Q: How does an antibody grip a largely helical surface where acidic and basic side chains mingle with oily ones? The target is a bacterial DUF2488 domain-containing protein.

Target sequence: MTTYHYVLASQKFLLEEEPFQEVLEERYRYYKEHNQEIDFWLVKQPAFLEAPSLQSVKEKCPQPAVAVISTNVNFINWLKLRLEYVLTGSFDAPSEEISDPLASLESVNSDQ

Starting antibody Fv: VH: QITLKESGPTLVKPTQTLTLTCTFSGFSLSARLVGVSWIRQPPGKALEWLASIDRRDRKSYNPSLKSRLTVTKDTSKNQVVLTMTNMDPVDTATYYCARVDRYILDYWGQGTLVTVSS VL: DIQMTQSPSSLSTSVGDRVTITCRASQDIEFPLAWYQQKPGKAPKLLIYDASTLHSGVASRFSGSGSGTDFTFTISSLQPEDVATYFCQQNFSRHYTFGQGTKLEIK

A model of the two together, with the target as the first chain:
């Protein structure tokens, strides 16, 4: 069981309206330069929002949703401070409500 | 060559609204990860960030001053404008604009001293 | 807001000496930390960003190190033209904050 932290917003806000790709490029460059393993993931329509305990969070987020999920709370704080109008929180997984912290309700094409 | 220059009144009275214009050259606000910030420095004191604006018109403000500040841009004129309402003698400072490049304040204007007194 | 605390507040030393200035953040900011030089009556000039990366055109005698909460700025051999006030600044947050400055003088 591991604690996961997230930034959550609608796909329209995060992927279309915010300079999110530009924000993440800065972070990827830093990780590459410092040989850090990736500890954050972008997940469209994240399955963890279907947990009964997270219903109130899901209701606050316009759909379809997207999350950036990480085990690094400092990275999530960094994102919150750069994005400003996002929801944040945490959950433990695997658990009865959440078996895969990174599962998406969309199809994932591994061939691509 | 990247340059920025602040312009506006050098003397304002208490309660008046200050409007400052940053005019820059050698870069465009249409470029990726580029923005402009306003920073002030009271005489003999530390720098204080006021506001920023980027190419996508995303604005941020110092929380302690947010109700008094407005930042806007005109990309075609290479200008950013700061408005600060209800000026007080404690707001006397040199006001700078600076380029933000990938969140770094890499080039600064020379600054303009604004004095607030009756 | 993230507070930045510099030490010492002033420093007087000789040409050729090694100068060290420290900056501490009130929370872990990882690496987005810049150092500026400000001469009297002038705007700040960026020297170092991301804690240790020299800005273009900056002399190699300037260096920076550190991560997390504790950062160090060094001048390996002080030159007369280095008389200035030096500031650290965090850009971990979009709400930038600055250290209070360190005034450097020559004996």
């Amino acid at each position: 069981m591991t604690t996961y932290h997230y930034v959550l917003a609608s796909q329209k806000f995060l992927l279309e309206e915010e300079p999110f790709q530009e924000v993440l490029e800065e972070r990827y460059r830093y990780y590459k330069e410092h040989n850090q393993e990736i500890d954050f993931w972008l997940v469209k329509q994240p399955a963890f929002l279907e947990a009964p305990s997270l219903q109130s969070v899901k209701e606050k987020c316009p759909q379809p949703a997207v999350a950036v999920i990480s085990t690094n709370v400092n990275f999530i704080n960094w994102l919150k401070l750069r994005l400003e109008y996002v929801l944040t929180g945490s959950f433990d997984a695997p658990s009865e409500e959440i078996s895969d912290p990174l599962a998406s309700l969309e199809s994932v094409n591994s061939d691509q | 060559q990247i340059t920025l220059k602040e312009s506006g009144p050098t003397l304002v009275k208490p309660t008046q609204t200050l409007t400052l214009t940053c005019t820059f050259s050698g870069f465009s606000l249409s470029a990726r990860l580029v923005g402009v910030s306003w920073i002030r420095q009271p005489p003999g004191k530390a720098l204080e960030w006021l506001a920023s604006i980027d190419r996508r018109d995303r604005k941020s403000y110092n929380p302690s001053l947010k109700s008094r500040l407005t930042v806007t841009k005109d990309t075609s004129k290479n200008q950013v404008v700061l408005t600060m309402t209800n000026m007080d003698p404690v707001d006397t400072a040199t006001y700078y604009c600076a380029r933000v490049d990938r969140y770094i304040l890499d080039y600064w204007g020379q600054g303009t001293l604004v004095t607030v007194s009756s | 807001d993230i507070q930045m605390t510099q030490s010492p507040s002033s420093l007087s030393t000789s040409v050729g000496d090694r100068v060290t200035i420290t900056c501490r953040a009130s929370q872990d900011i990882e690496f987005p930390l810049a150092w500026y030089q400000q001469k009297p009556g002038k705007a700040p000039k960026l020297l170092i960003y991301d804690a240790s990366t020299l800005h273009s055109g900056v002399a190699s005698r300037f260096s920076g190190s550190g991560s997390g909460t504790d950062f160090t700025f060094t001048i390996s051999s002080l030159q007369p033209e280095d008389v200035a006030t030096y500031f650290c600044q965090q850009n971990f947050s979009r709400h930038y904050t600055f250290g209070q400055g360190t005034k450097l003088e020559i004996k």

A: It has to suit both kinds of chemistry, and the starting design has no reliably predicted pose. All structures and binding effects here are model predictions, so experiments might disagree. Numbering runs sequentially along each chain; binder residues are marked VH or VL, and the rest are the target's.

Q: Is VH S60D with VL P32H bad news for binding?

A: No, predicted binding rises, and this becomes the working design. VL His32 in CDR-L1 lies against Trp78, while VH Asp60 in CDR-H2 sits near the similarly negative Glu84. The ring contact looks the likelier help, but neither replacement is tested alone.

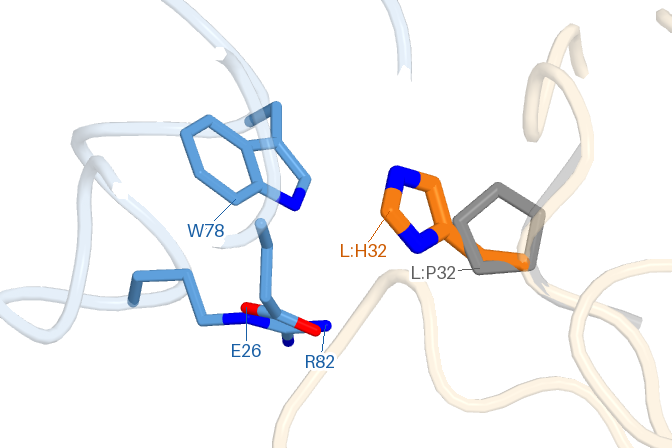
VL P32H with Glu26, Trp78 and Arg82, showing the old side chain gray, the new orange and target residues blue. In every panel, a dashed line is a polar contact in that particular model; the text goes by what most predictions agree on, which may be fewer bonds.

Q: Any binding penalty from VH L105I with VL S52D?

A: None; it's a predicted bonus, and both are kept. VL Asp52 in CDR-L2 hydrogen-bonds to His34, where serine had no lasting partner. VH position 105 in CDR-H3 makes no consistent contact either way. The pose also shifts: VH Arg56 gains a salt bridge to Glu18, while VH Arg32 loses its bridges to Glu22 and Glu25.

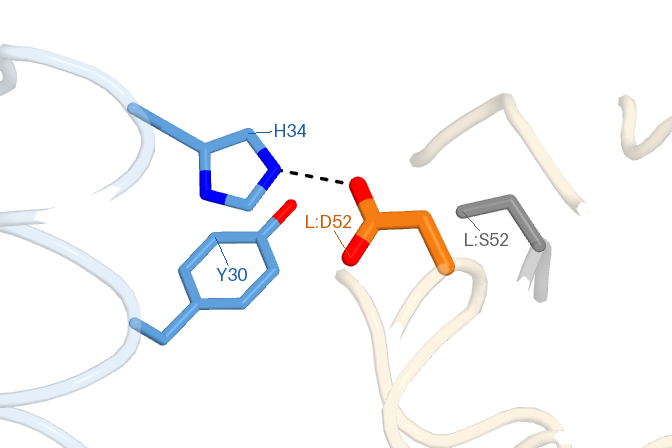
VL S52D with target Tyr30 and His34.

Q: Does VH L33M with VL E30Y reduce affinity?

A: Yes, predicted affinity falls sharply, leaving no dependable pose. VH Leu33 in CDR-H1 had rested on Pro19 and Val23, and VL Glu30 had paired with Arg27 and hydrogen-bonded to Asn72. Losing that charge pair may contribute.

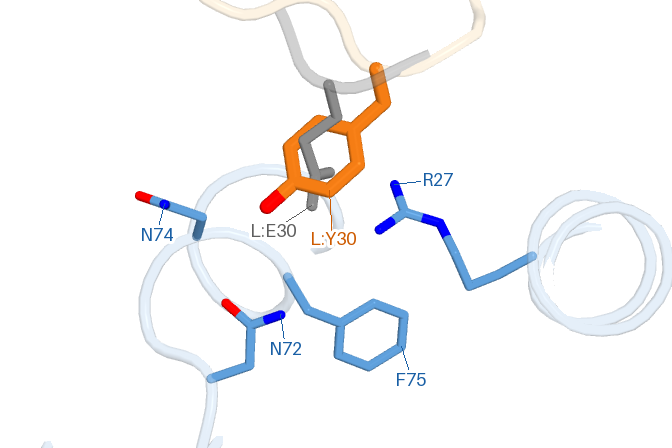
VL E30Y with target Arg27, Asn72, Asn74 and Phe75.

Q: Are VL D52R and VL F92Q bad news together?

A: Yes, modelled binding suffers badly. VL Arg52 trades the His34 bond for a salt bridge to Glu33, but approaches positive Arg29. In CDR-L3, VL Gln92 keeps the backbone bond to Arg82 but loses phenylalanine's packing against Trp78. Either could be costly.

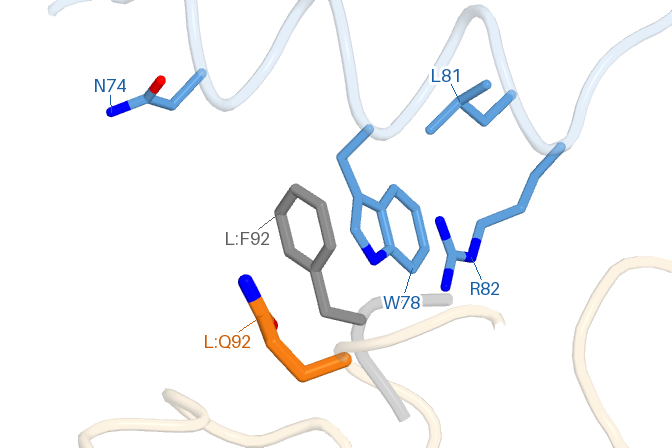
VL F92Q with target Asn74, Trp78, Leu81 and Arg82.

Q: Any penalty from VH R56Q with VL H32S?

A: Yes, a large predicted one. Neutral VH Gln56 cannot keep the Glu18 salt bridge, and little VL Ser32 only grazes Trp78, which also loses contact with VH Tyr103.

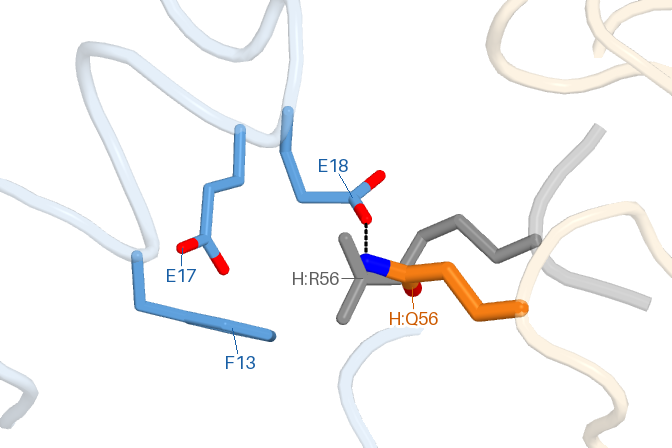
VH R56Q with target Phe13, Glu17 and Glu18.

Q: Do VL E30M and VL F92G lower affinity?

A: Yes, computed affinity drops steeply, and the pose moves. VL Met30 lies against Arg27, Asn74, Phe75 and Trp78 without glutamate's polar bonds. VL Gly92 makes backbone hydrogen bonds but has no ring for Trp78. The new contacts apparently cannot replace the old.

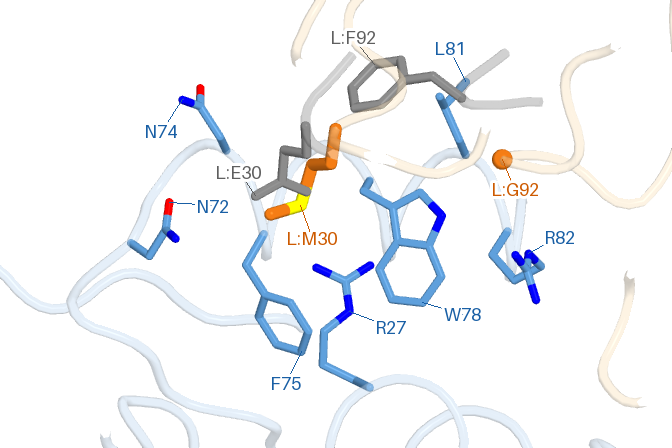
VL E30M and VL F92G with target residues including Arg27, Trp78 and Arg82.

Q: Is VH R55W bad news?

A: No, very good news: predicted binding rises greatly, and it joins the working design. Arginine at this CDR-H2 position bonded to the Glu17 backbone; tryptophan instead rests on Pro19, plausibly because aromatic faces suit proline rings. VH Arg56 takes over the Glu17 bond, VH Arg102 gains a salt bridge to Glu25, and VL Asp28 meets Asn74.

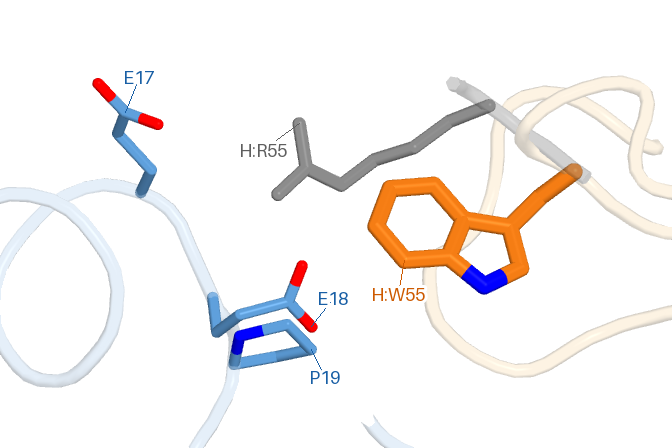
VH R55W with target Glu17, Glu18 and Pro19.

Q: Any penalty from VL D50E?

A: Yes, a predicted penalty. The longer CDR-L2 acid pairs with Arg29, but now presses against Glu26, already a negative neighbour. Repulsion may outweigh the gain, and the VH Arg102 bridge to Glu25 disappears too.

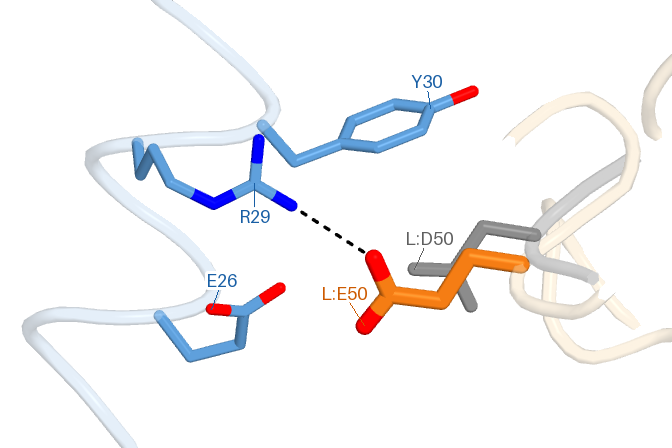
VL D50E with target Glu26, Arg29 and Tyr30.

Q: Does VH L33K with VL S93F reduce affinity?

A: Yes, expected affinity decreases greatly. VH Lys33 keeps Pro19 but loses leucine's contacts with Glu22 and Val23, suggesting a poorer fit. VL Phe93 settles against Leu81, which serine only brushed, yet that fails to rescue the variant.

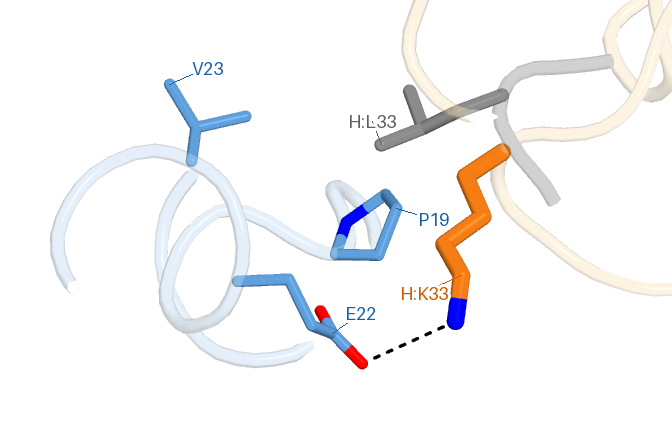
VH L33K with target Pro19, Glu22 and Val23.

Q: Is VL E30Q with VL F31L bad news?

A: Yes, predicted binding suffers severely, with no trustworthy pose to inspect. Glutamine removes the charge that paired with Arg27, and leucine removes the ring that lay against Arg27 and Tyr30. Both may matter.

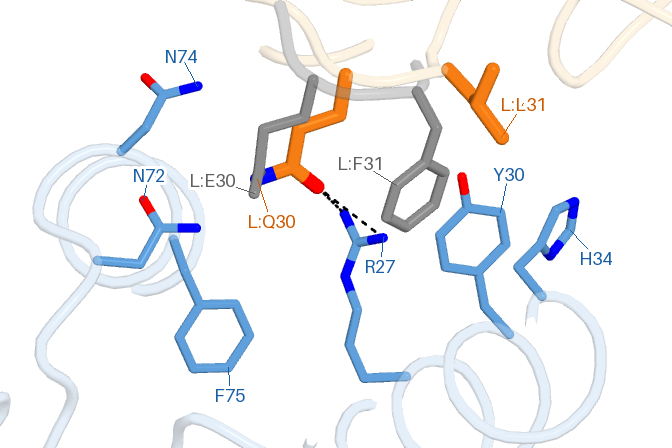
VL E30Q and VL F31L with target residues including Arg27, Tyr30 and Asn72.

Q: Any penalty from VH R32K with VL H32F?

A: Yes, a heavy one in the model. VH Lys32 still touches Pro19 and VL Phe32 still meets Trp78, but phenylalanine cannot make the hydrogen bond that histidine offers Arg27 in the working design. The Glu25 bridge goes as well.

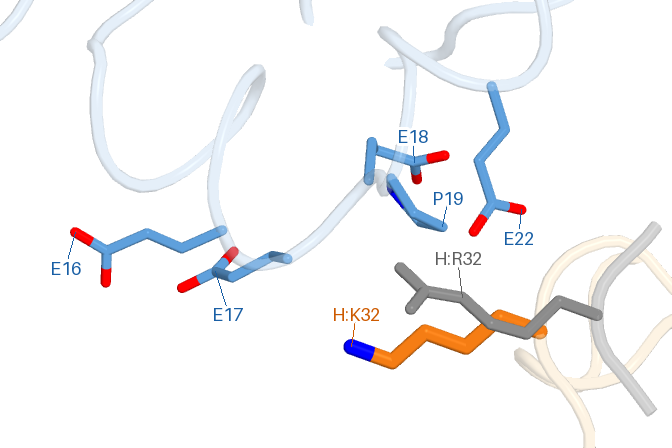
VH R32K with target residues including Glu18, Pro19 and Glu22.

Q: Do VL E30D and VL D50L reduce affinity?

A: Yes, predicted affinity falls a long way. The shorter VL Asp30 holds Arg27 but lets go of Asn72 and Asn74. VL Leu50 removes the like charge near Glu26 and leans on Tyr30, yet VH Arg102 again loses Glu25.

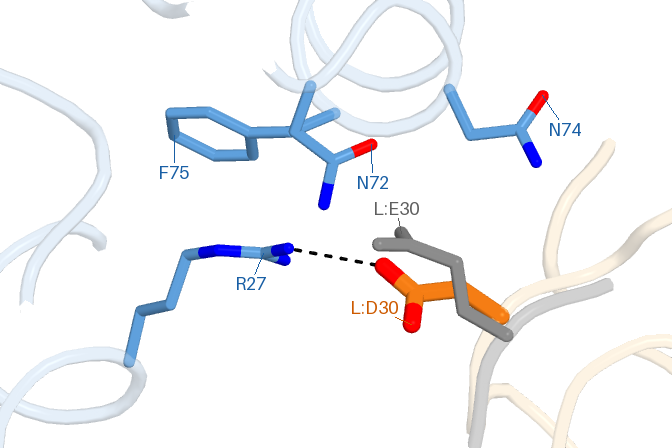
VL E30D with target Arg27, Asn72, Asn74 and Phe75.

Q: Are VH W55R and VH R102S bad news?

A: Yes, computed binding suffers. VH Arg55 gives up Pro19 packing for its former Glu17 backbone bond, and VH Ser102 in CDR-H3 cannot form the Glu25 salt bridge.

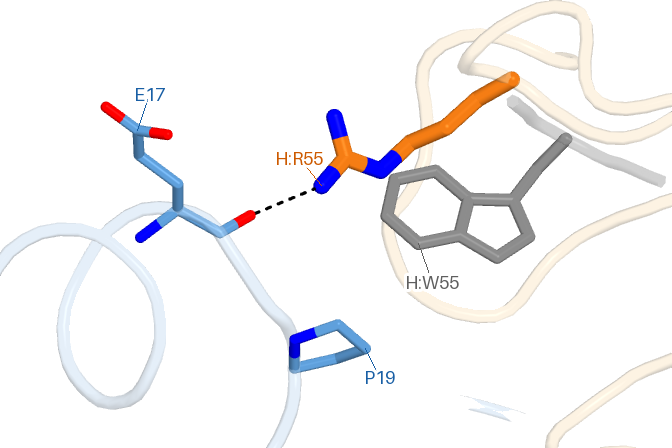
VH W55R with target Glu17 and Pro19.

Q: Any penalty from VH Y103E with VL E30D?

A: None predicted, and no bonus either, so the working design stays. VH Glu103 keeps tyrosine's contact with Arg82 but not Trp78, and VL Asp30 again holds only Arg27. This hints that VL D50L drove the earlier loss, although the differing partners leave room for doubt.

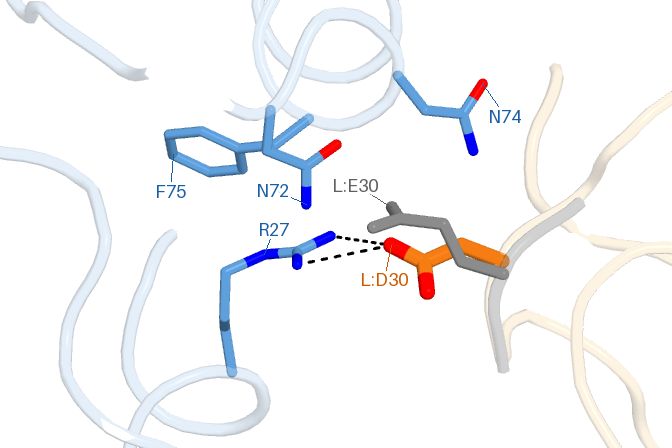
VL E30D with target Arg27, Asn72, Asn74 and Phe75.

Q: Do VL F31V and VL D52S lower affinity?

A: Yes, modelled affinity decreases sharply. VL Val31 reaches Tyr30 but no longer Arg27, and VL Ser52 drops the His34 bond. Both smaller side chains seem to leave this helical stretch less well held.

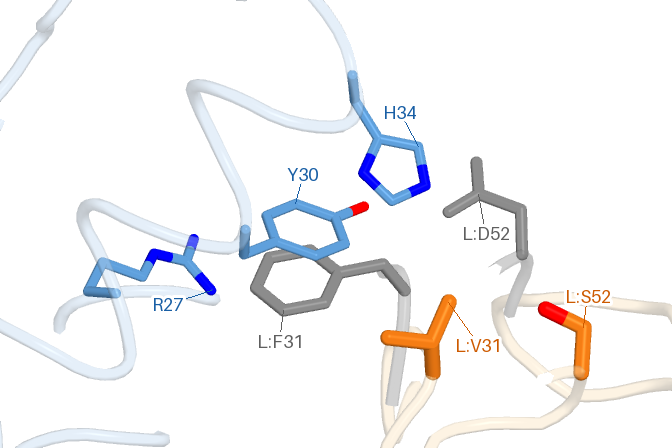
VL F31V and VL D52S with target Arg27, Tyr30 and His34.

Q: Is VH R32K with VL H32L bad news?

A: Yes, predicted binding suffers greatly. Packing against Pro19 and Trp78 survives, but VL Leu32 lacks histidine's bond to Arg27. The phenylalanine variant shared both that loss and VH R32K, so the causes cannot be separated.

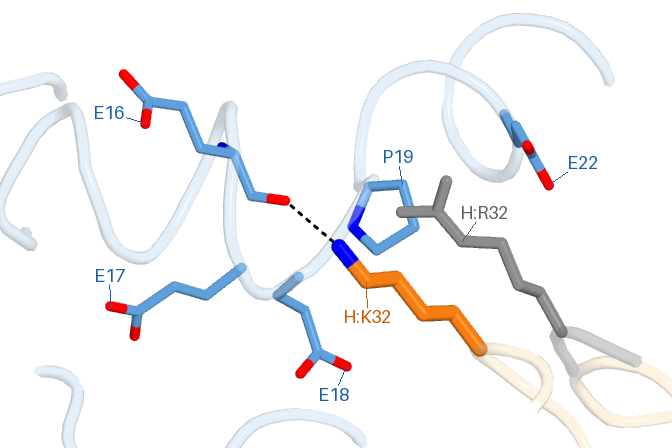
VH R32K with target residues including Glu18, Pro19 and Glu22.

Q: Which design comes out best overall?

A: The one carrying VH R55W, S60D and L105I with VL P32H and S52D. It is predicted to bind far better than the start, through a confidently modelled interface.

Final design: VH: QITLKESGPTLVKPTQTLTLTCTFSGFSLSARLVGVSWIRQPPGKALEWLASIDWRDRKDYNPSLKSRLTVTKDTSKNQVVLTMTNMDPVDTATYYCARVDRYIIDYWGQGTLVTVSS VL: DIQMTQSPSSLSTSVGDRVTITCRASQDIEFHLAWYQQKPGKAPKLLIYDADTLHSGVASRFSGSGSGTDFTFTISSLQPEDVATYFCQQNFSRHYTFGQGTKLEIK

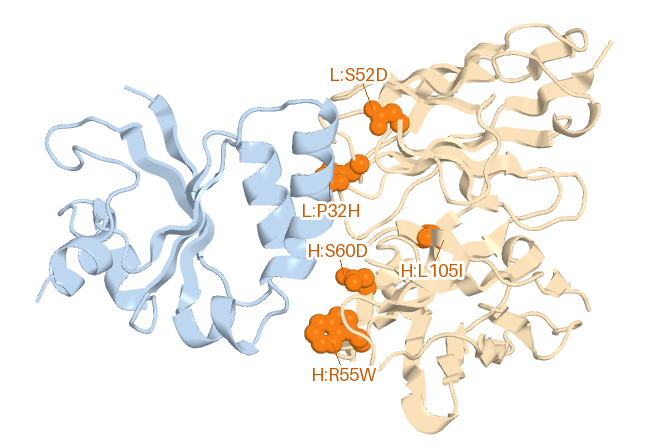
The final complex, with the target pale blue, the binder pale orange and side chains that differ from the start as orange spheres.

Q: What does this target want from a binder?

A: The predictions favor aromatic packing flanked by matched charges. The clearest case is VH Trp55 on Pro19, the only gain traced to a single replacement. Evidence from paired replacements supports nonpolar VH Leu33 at Pro19 and Val23, and VH Arg56 and Arg102 facing Glu18 and Glu25. VH Arg58, never varied, pairs with Glu84.

On VL, they favor an acid at position 30 for Arg27, phenylalanines at 31 for Arg27 and Tyr30 and at 92 for Trp78, a histidine at 32 that both packs and hydrogen-bonds, and aspartate at 52 for His34. They argue against neutralizing those charge pairs, shrinking those rings or lengthening VL Asp50 beside Glu26, even when a replacement adds contacts of its own.